# Designing a minibinder for Rubinisphaera ferredoxin

The target is ferredoxin from Rubinisphaera, possibly a single domain of it.

Target sequence: MNRYTRLIAASQHCAITCEGSLLHAVSLGDAETTRRLRECVDVCLLCSKALARQSPFSLEIGCMCARVCDWCAERCALFSNSHLHVCTSACRDCVREWQELANSREEITL

Starting binder: QSFAELPKKFGLVLKDMYEVTVELAKDMSDEEFLETAAEDYTTMAELATSPELKEFKEYFEKMAEAAKKAKSKEEFLKKMKEMLA

Folding the sequences together gives this model.
Amino acid sequence: MNRYTRLIAASQHCAITCEGSLLHAVSLGDAETTRRLRECVDVCLLCSKALARQSPFSLEIGCMCARVCDWCAERCALFSNSHLHVCTSACRDCVREWQELANSREEITL
Amino acid sequence: QSFAELPKKFGLVLKDMYEVTVELAKDMSDEEFLETAAEDYTTMAELATSPELKEFKEYFEKMAEAAKKAKSKEEFLKKMKEMLA
């Protein structure tokens, strides 16, 4: 079993929700939200692929993905409409799964 | 059907999901893979509650059903690949 399975699932879910929300953000005319969603989709797709292959850069990519997801969620959380709620929580799940993975590896190393 | 629309709207996401699934399958038996796929796609369908995700919800539901019916991971992956067209 790939040890990144939970983060892969979270990054895929995040990419899906951000891609869906991107259409809504464009219709609202919110350029910053649109920008963050595009970055989040791209990094989540990269992350899921790299982790599935167990890339030697998986930890760096996972860390960057979590940072971008946090940045995206920070913006999306400012909206009260339900179309962005799924995006916000999916991004935060991605950050949480990275944190759990990073903590687990530190415990193993030590 | 909504699946014919998915490649036009979500093509990169759908293609990347297929590539990820192919990679994960390499380290799993047929039984382990199909059971995991059925559970994962069911969960994703339940989480896809917003209107923007309607086509993905339908996709996840169909893939969960396909995982339950498939006799091998190769059969499942072939069906998944057909959905990319």
């Amino acid at each position: 079993m790939n040890r990144y399975t939970r983060l892969i699932a979270a990054s895929q879910h995040c990419a899906i929700t951000c891609e869906g929300s991107l259409l809504h953000a464009v219709s609202l005319g919110d350029a910053e939200t649109t920008r963050r969603l595009r970055e989040c989709v791209d990094v989540c797709l990269l992350c899921s692929k790299a982790l599935a292959r167990q890339s030697p850069f998986s930890l760096e990519i996972g860390c960057m993905c979590a940072r971008v997801c946090d940045w995206c969620a920070e913006r999306c959380a400012l909206f009260s409409n339900s179309h962005l709620h799924v995006c916000t929580s999916a991004c935060r799940d991605c950050v949480r799964e990275w944190q759990e993975l990073a903590n687990s590896r530190e415990e193993i190393t030590l | 059907q909504s699946f014919a629309e998915l490649p036009k709207k979500f093509g990169l996401v759908l293609k990347d999901m297929y590539e990820v699934t192919v990679e994960l399958a390499k380290d799993m038996s047929d039984e382990e893979f199909l059971e995991t796929a059925a559970e994962d796609y069911t969960t994703m369908a339940e989480l896809a509650t917003s209107p923007e995700l309607k086509e993905f919800k339908e996709y996840f539901e169909k893939m969960a059903e396909a995982a339950k019916k498939a006799k091998s991971k190769e059969e499942f992956l072939k069906k998944m690949k057909e959905m990319l067209a």

All structures and changes in binding described here are a computer model's predictions, not measurements.

## 1. Binder positions 9 and 16

How does the starting design fare with Lys9 to Asn and Asp16 to Tyr?

The variant comes out behind in the prediction and is dropped. Asn9 gains a hydrogen bond to the target's Glu19. Tyr16 still lies against the target's Leu45 and Lys49 but lacks the charge for aspartate's salt bridge to Lys49. The binder also shifts, pulling its Phe10 off the target, so the lost bridge is only one possible cause.

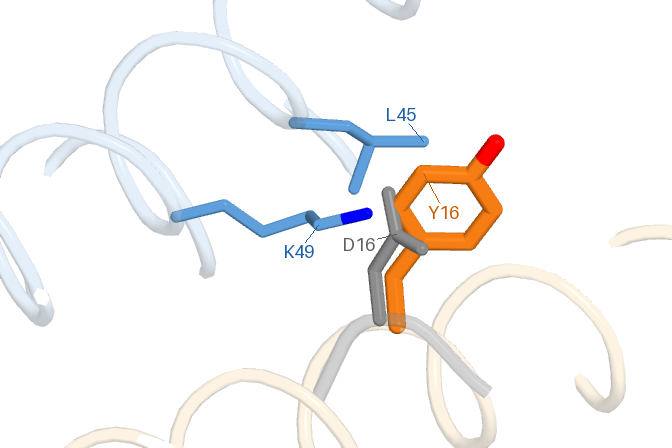
Asp16 to Tyr beside the target's Leu45 and Lys49, with the old side chain gray, the new one orange and target residues blue. The close-ups each come from a single predicted structure, whose polar contacts are dashed; some don't hold up in repeat predictions, and the text doesn't count them.

## 2. Binder positions 28, 52 and 56

What follows from Met28 to Glu, Glu52 to Thr and Phe56 to Arg?

The combination is predicted to be very harmful, so the starting design stays. Originally, Met28 touches the target's Met1, Glu52 hydrogen-bonds to its His83, and Phe56 rests on its Ile16. The variant cannot be placed reliably, though swapping two hydrophobic contacts for charged groups is a plausible liability.

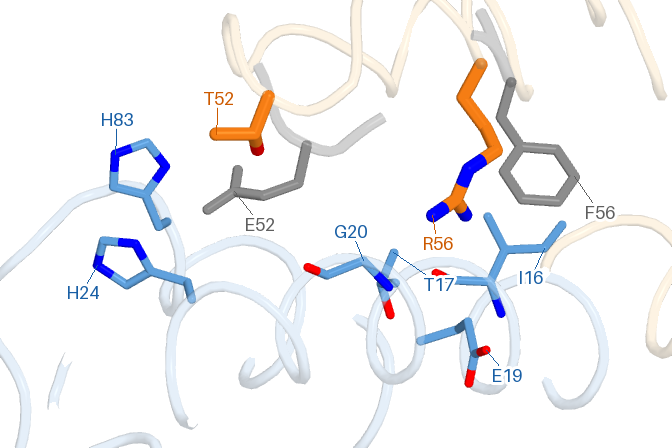
Glu52 to Thr and Phe56 to Arg, overlaid on the earlier pose near the target's Ile16, Gly20 and His83.

## 3. Binder positions 23, 52 and 56

What about Glu23 to Gln, Glu52 to Lys and Phe56 to Asp?

This variant falls behind the starting design in the prediction. Gln23 keeps the target's Ala52 but loses its Arg53, perhaps for want of a negative charge. In the shifted pose, neither Lys52 nor Asp56 holds a steady contact, removing their links to the target's His83 and Ile16.

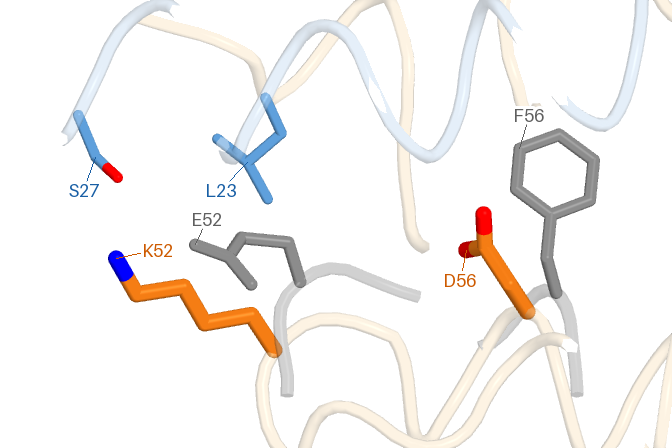
Glu52 to Lys and Phe56 to Asp near the target's Leu23 and Ser27, with the old binder overlaid on the new pose.

## 4. Binder positions 17 and 40

How do Met17 to Phe and Asp40 to Glu affect the design?

Together they are predicted to be helpful, and the variant becomes the best design so far. In the first helix, Phe17 keeps methionine's contact with the target's Ile16 and adds Gln12 as the binder shifts. In the second, Glu40 hydrogen-bonds to the target's His13, where the shorter aspartate had no steady partner. Extra reach may pay at either site.

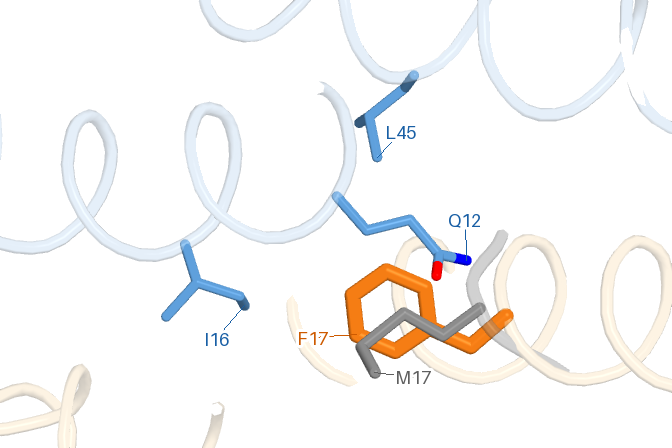
Met17 to Phe among the target's Gln12, Ile16 and Leu45.

## 5. Binder position 13

What does Val13 to Ile do on its own?

It comes out ahead in the prediction and is carried forward. Valine touches the target's Leu45, while isoleucine, one carbon larger, also reaches the target's Glu19, which suggests better filling of the space between them. Elsewhere, the binder's Met44 settles against the target's Gln12 and Ile16, while binder Phe56 loses Ile16.

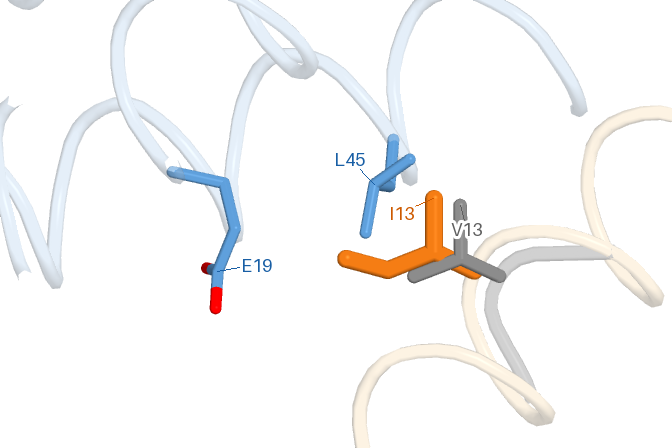
Val13 to Ile between the target's Glu19 and Leu45.

## 6. Binder positions 16 and 27

What is the effect of Asp16 to Glu with Asp27 to Asn?

The prediction puts this pair far behind the best design so far. Glu16 retains the salt bridge to the target's Lys49 and adds Leu45, while position 27 only grazes the target before and after. However, the binder moves: its Glu40 loses the bond to the target's His13, its Leu24 leaves Ile8, and its Met44 leaves Ile16. These distant losses may matter more than the chemically mild replacements suggest.

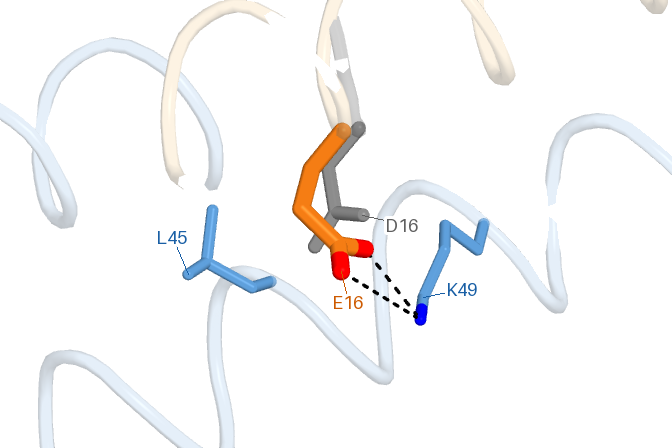
Asp16 to Glu beside the target's Leu45 and Lys49.

## 7. Binder positions 16, 21 and 27

What happens with Asp16 to Glu, Thr21 to Ile and Asp27 to Asn?

The set is predicted to be harmful, though less so than the previous pair, and is not kept. The salt bridge to the target's Lys49 survives, and neither residue at 21 makes steady contact. The likelier cost is indirect, as the binder's Val20 loses the target's Ala52 and binder Met44 loses Gln12 and Ile16.

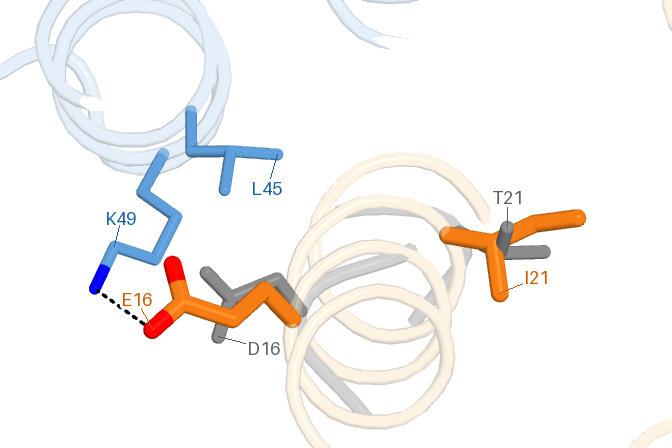
Asp16 to Glu and Thr21 to Ile, shown with the target's Leu45 and Lys49.

## 8. Binder positions 21, 27 and 74

Where do Thr21 to Ile, Asp27 to Asn and Glu74 to Lys leave the design?

It comes out behind in the prediction. Positions 21 and 74 have no steady partners, Asn27 merely brushes the target's Gln54, and the binder's Phe56 takes over from Met44 on the target's Ile16. These contacts do not explain the decline. Asn27 is common to variants 6 to 8, making it a suspect, but it is never tested alone.

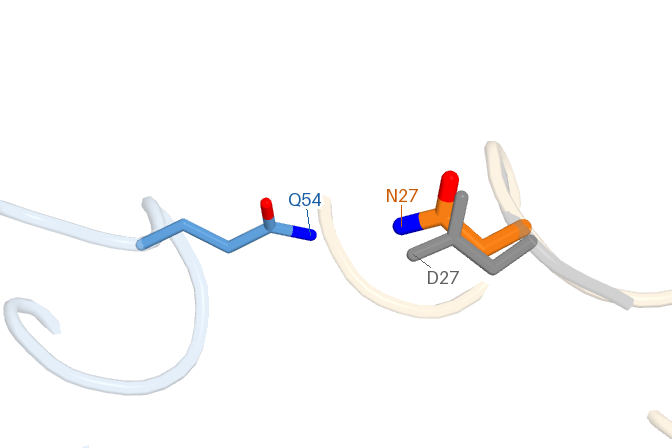
Asp27 to Asn near the target's Gln54.

## 9. Binder positions 23 and 53

How does a variant with Glu23 to Lys and Leu53 to Gln compare?

In the prediction, it comes out behind the best design so far. Lys23 still touches the target's Ala52 and Arg53, but now puts like charges together. In the loop, polar Gln53 meets the target's Val86, whereas leucine sat on Gly20. The binder shifts and its Glu40 loses the bond to the target's His13; either replacement could be responsible.

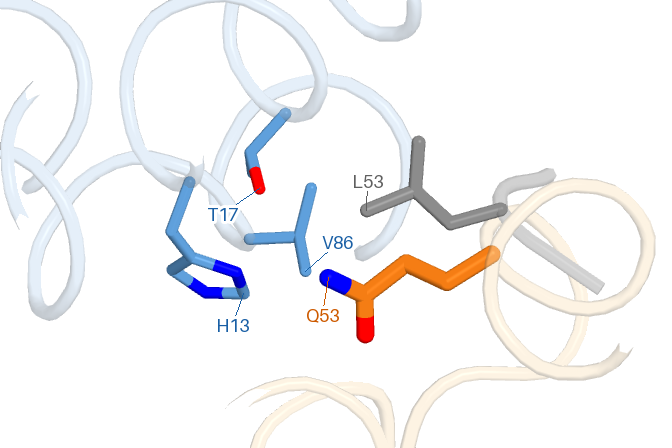
Leu53 to Gln with the target's His13, Thr17 and Val86, the old binder overlaid on the new pose.

## 10. Binder positions 24, 50 and 52

What comes of Leu24 to His, Ser50 to Glu and Glu52 to Gln?

They are predicted to be strongly harmful and are discarded. All three gain hydrogen bonds, His24 to the target's Thr5 and both loop residues to its His83. But the binder shifts, giving up Leu24's contact with the target's Asn2, Glu40's bond to His13 and Leu47's contact with Thr17. The new bonds apparently do not make up for the disturbed fit.

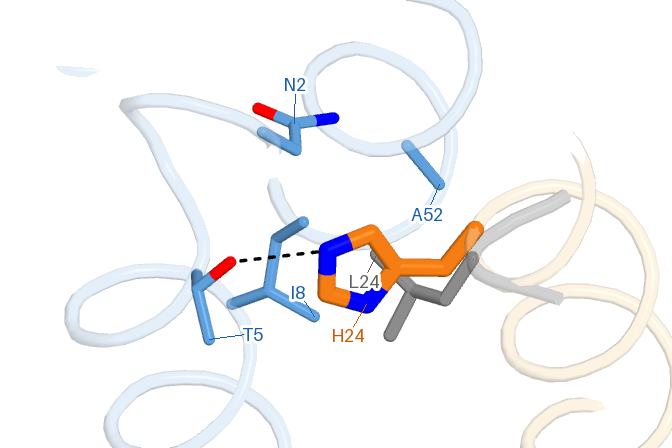
Leu24 to His among the target's Asn2, Thr5, Ile8 and Ala52.

## 11. Binder positions 47 and 53

What changes with Leu47 to Val and Leu53 to Val?

The pair is predicted to be harmless but brings no gain, so the leucines stay. Val47 keeps the target's His13 and loses Thr17, while Val53 keeps the target's Gly20 and adds Glu19. Smaller hydrophobic side chains seem adequate here, or the loss and gain cancel.

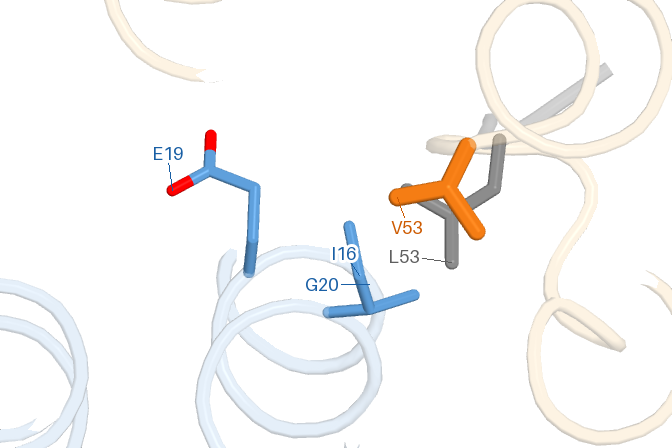
Leu53 to Val near the target's Ile16, Glu19 and Gly20.

## 12. Binder position 19

How does the binder respond to Glu19 to Tyr alone?

The prediction is essentially level, and the variant is not adopted. Glutamate only skims the target's Lys49, whereas tyrosine lies against Lys49 and Arg53 and hydrogen-bonds to the latter. Aromatic rings suit such long, positive side chains, but giving up a nearby negative charge, or binder Met44's contact with the target's Gln12, may offset that.

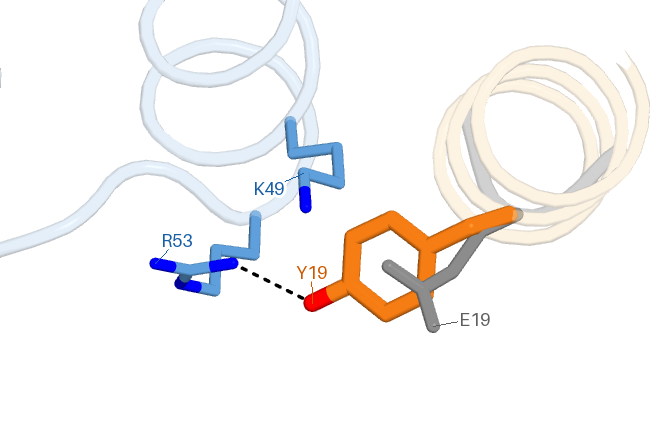
Glu19 to Tyr beside the target's Lys49 and Arg53.

## 13. Binder positions 17 and 28

What is the result of Phe17 to Asn and Met28 to Tyr?

This pair is predicted to be harmful, and the best design so far stands. Phe17 spans the target's Gln12, Ile16 and Leu45, while small, polar Asn17 scarcely reaches Gln12. Tyr28 gains firmer contact with the target's Met1 and a hydrogen bond to Thr5, probably too little to repay the lost hydrophobic cover.

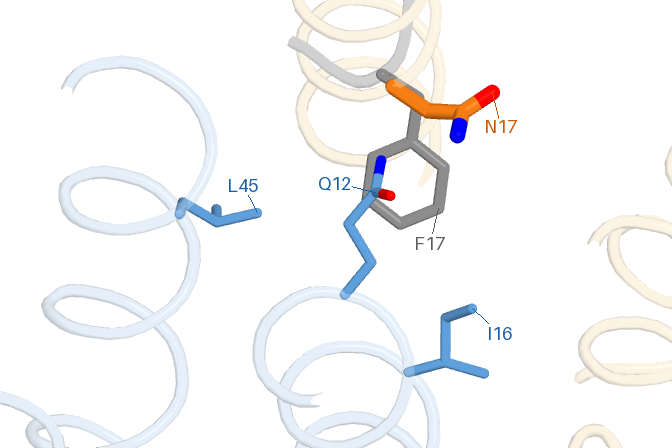
Phe17 to Asn among the target's Gln12, Ile16 and Leu45.

## 14. Binder positions 16, 20 and 44

How do Asp16 to Gly, Val20 to Thr and Met44 to Arg play out?

The variant comes out about even in the prediction and is not kept. Gly16 forfeits the salt bridge to the target's Lys49. Thr20, shaped like valine, keeps the target's Ser48 and Lys49 but loses Ala52. As the binder shifts, Arg44 leaves the target's Ile16 and hydrogen-bonds to Gln12 and, through a backbone contact, His13. The salt bridge therefore looks dispensable, at least alongside these gains.

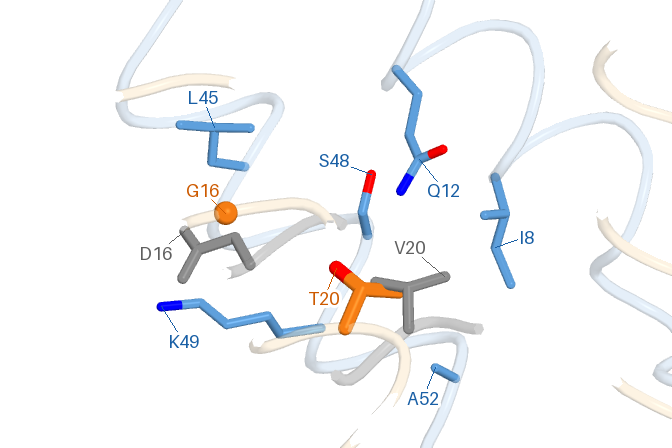
Val20 to Thr and Asp16 to Gly near the target's Leu45, Ser48, Lys49 and Ala52.

## 15. Binder positions 9, 19 and 44

What do Lys9 to Tyr, Glu19 to Tyr and Met44 to Leu do together?

They come out ahead in the prediction, making this the best design so far. Tyr9 gives up lysine's salt bridge to the target's Glu19 and has no steady partner. The binder's Tyr19 again engages the target's Lys49 and Arg53. Leu44 keeps the target's Gln12 and trades Ile16 for His13, while binder Phe56 returns to Ile16. Since Tyr19 alone is neutral, the gain presumably needs at least one of the other replacements.

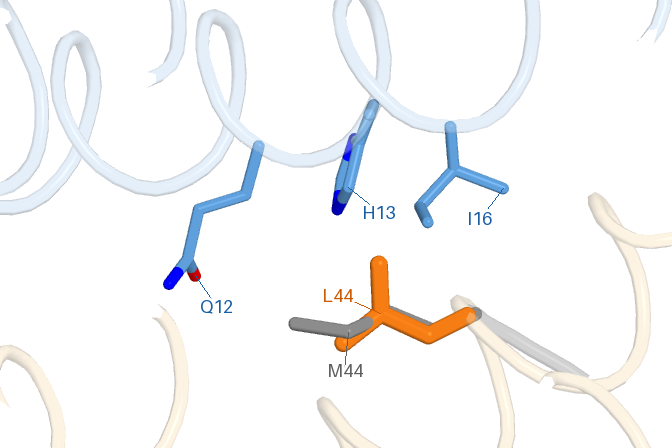
Met44 to Leu beside the target's Gln12, His13 and Ile16.

## 16. Binder positions 20 and 27

What follows from Val20 to Gln and Asp27 to Leu?

The variant falls far behind in the prediction and is dropped. Val20 nestles against the target's Ser48, Lys49 and Ala52, while Asp27 hardly meets the target. No dependable arrangement emerges for the variant. Glutamine may be too long for valine's spot, although Leu27 could also contribute.

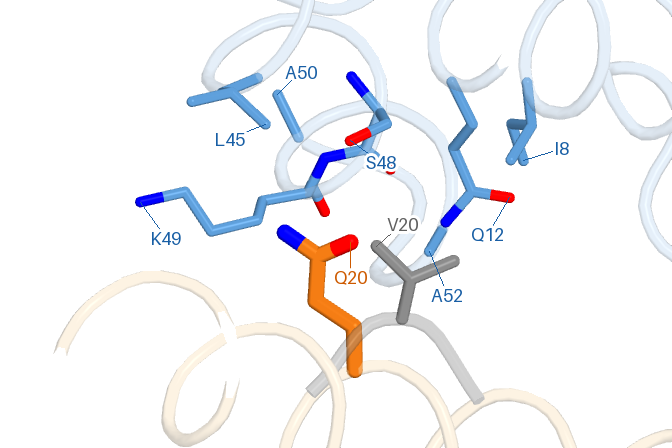
Val20 to Gln, overlaid on the earlier pose near the target's Ser48, Lys49 and Ala52.

## 17. Binder positions 19 and 20

How does the design fare with Tyr19 to Leu and Val20 to Ile?

These replacements are predicted to be very harmful and are not kept. Leu19 loses tyrosine's contacts with the target's Lys49 and Arg53. Ile20 retains valine's partners and adds the target's Gln12, while the binder's Ile13 loses the target's Glu19. Since gaining Tyr19 made little difference in variant 12, crowding at 20 is a plausible contributor, though it is not isolated.

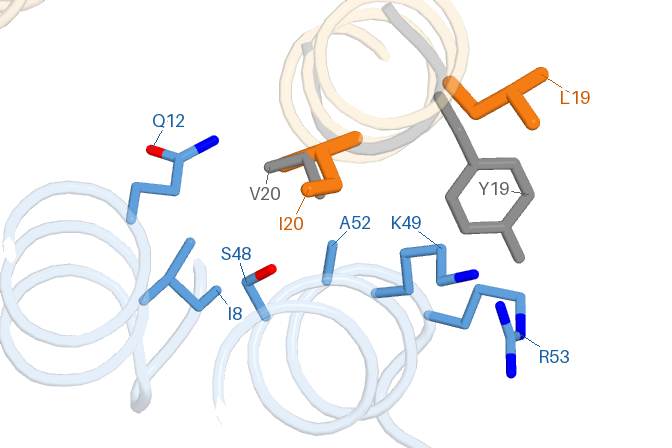
Val20 to Ile and Tyr19 to Leu near the target's Gln12, Ser48, Lys49, Ala52 and Arg53.

## What the target wants from a binder

Variant 15 is the best overall, far ahead of the start in the prediction and with a confidently modelled interface. It carries Lys9 to Tyr, Val13 to Ile, Met17 to Phe, Glu19 to Tyr, Asp40 to Glu and Met44 to Leu.

Final binder: QSFAELPKYFGLILKDFYYVTVELAKDMSDEEFLETAAEEYTTLAELATSPELKEFKEYFEKMAEAAKKAKSKEEFLKKMKEMLA

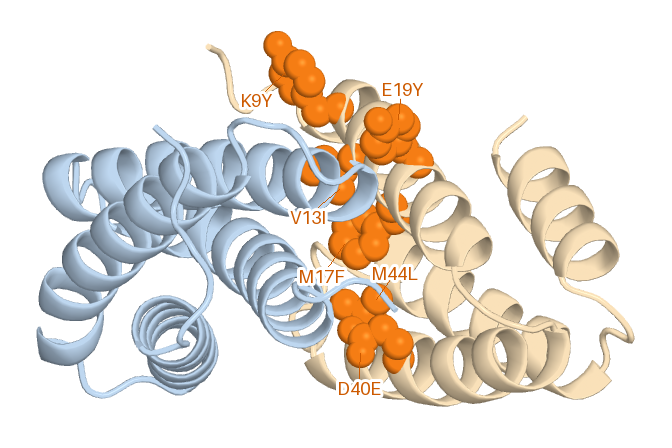
The final complex, with the target pale blue, the binder pale orange and side chains that differ from the start as orange spheres.

The predictions favor hydrophobic cover around the target's Ile16, supplied by the binder's Phe17, Leu53, Phe56 and Phe60. They also favor isoleucine at 13 against the target's Glu19 and Leu45, the only improvement traced to a single replacement. A compact side chain at 20 appears to suit the target's Ser48, Lys49 and Ala52, with binder Leu24 nearby on Asn2 and Ile8.

Around the target's His13, the favored design offers a hydrogen bond from Glu40 and packing from Thr43, Leu44 and Leu47. It meets the positive Lys49 and Arg53 with acidic Asp16 and Glu23 and aromatic Tyr19, although neither the salt bridge nor the tyrosine is shown to be essential.

The predictions disfavor variants with larger residues at 16 or 20, polar or charged residues at 17, 24, 53 or 56, or a lost negative charge at 23 or 27, though all these were tested only in combination. Above all, they favor preserving the existing fit over adding hydrogen bonds that displace it.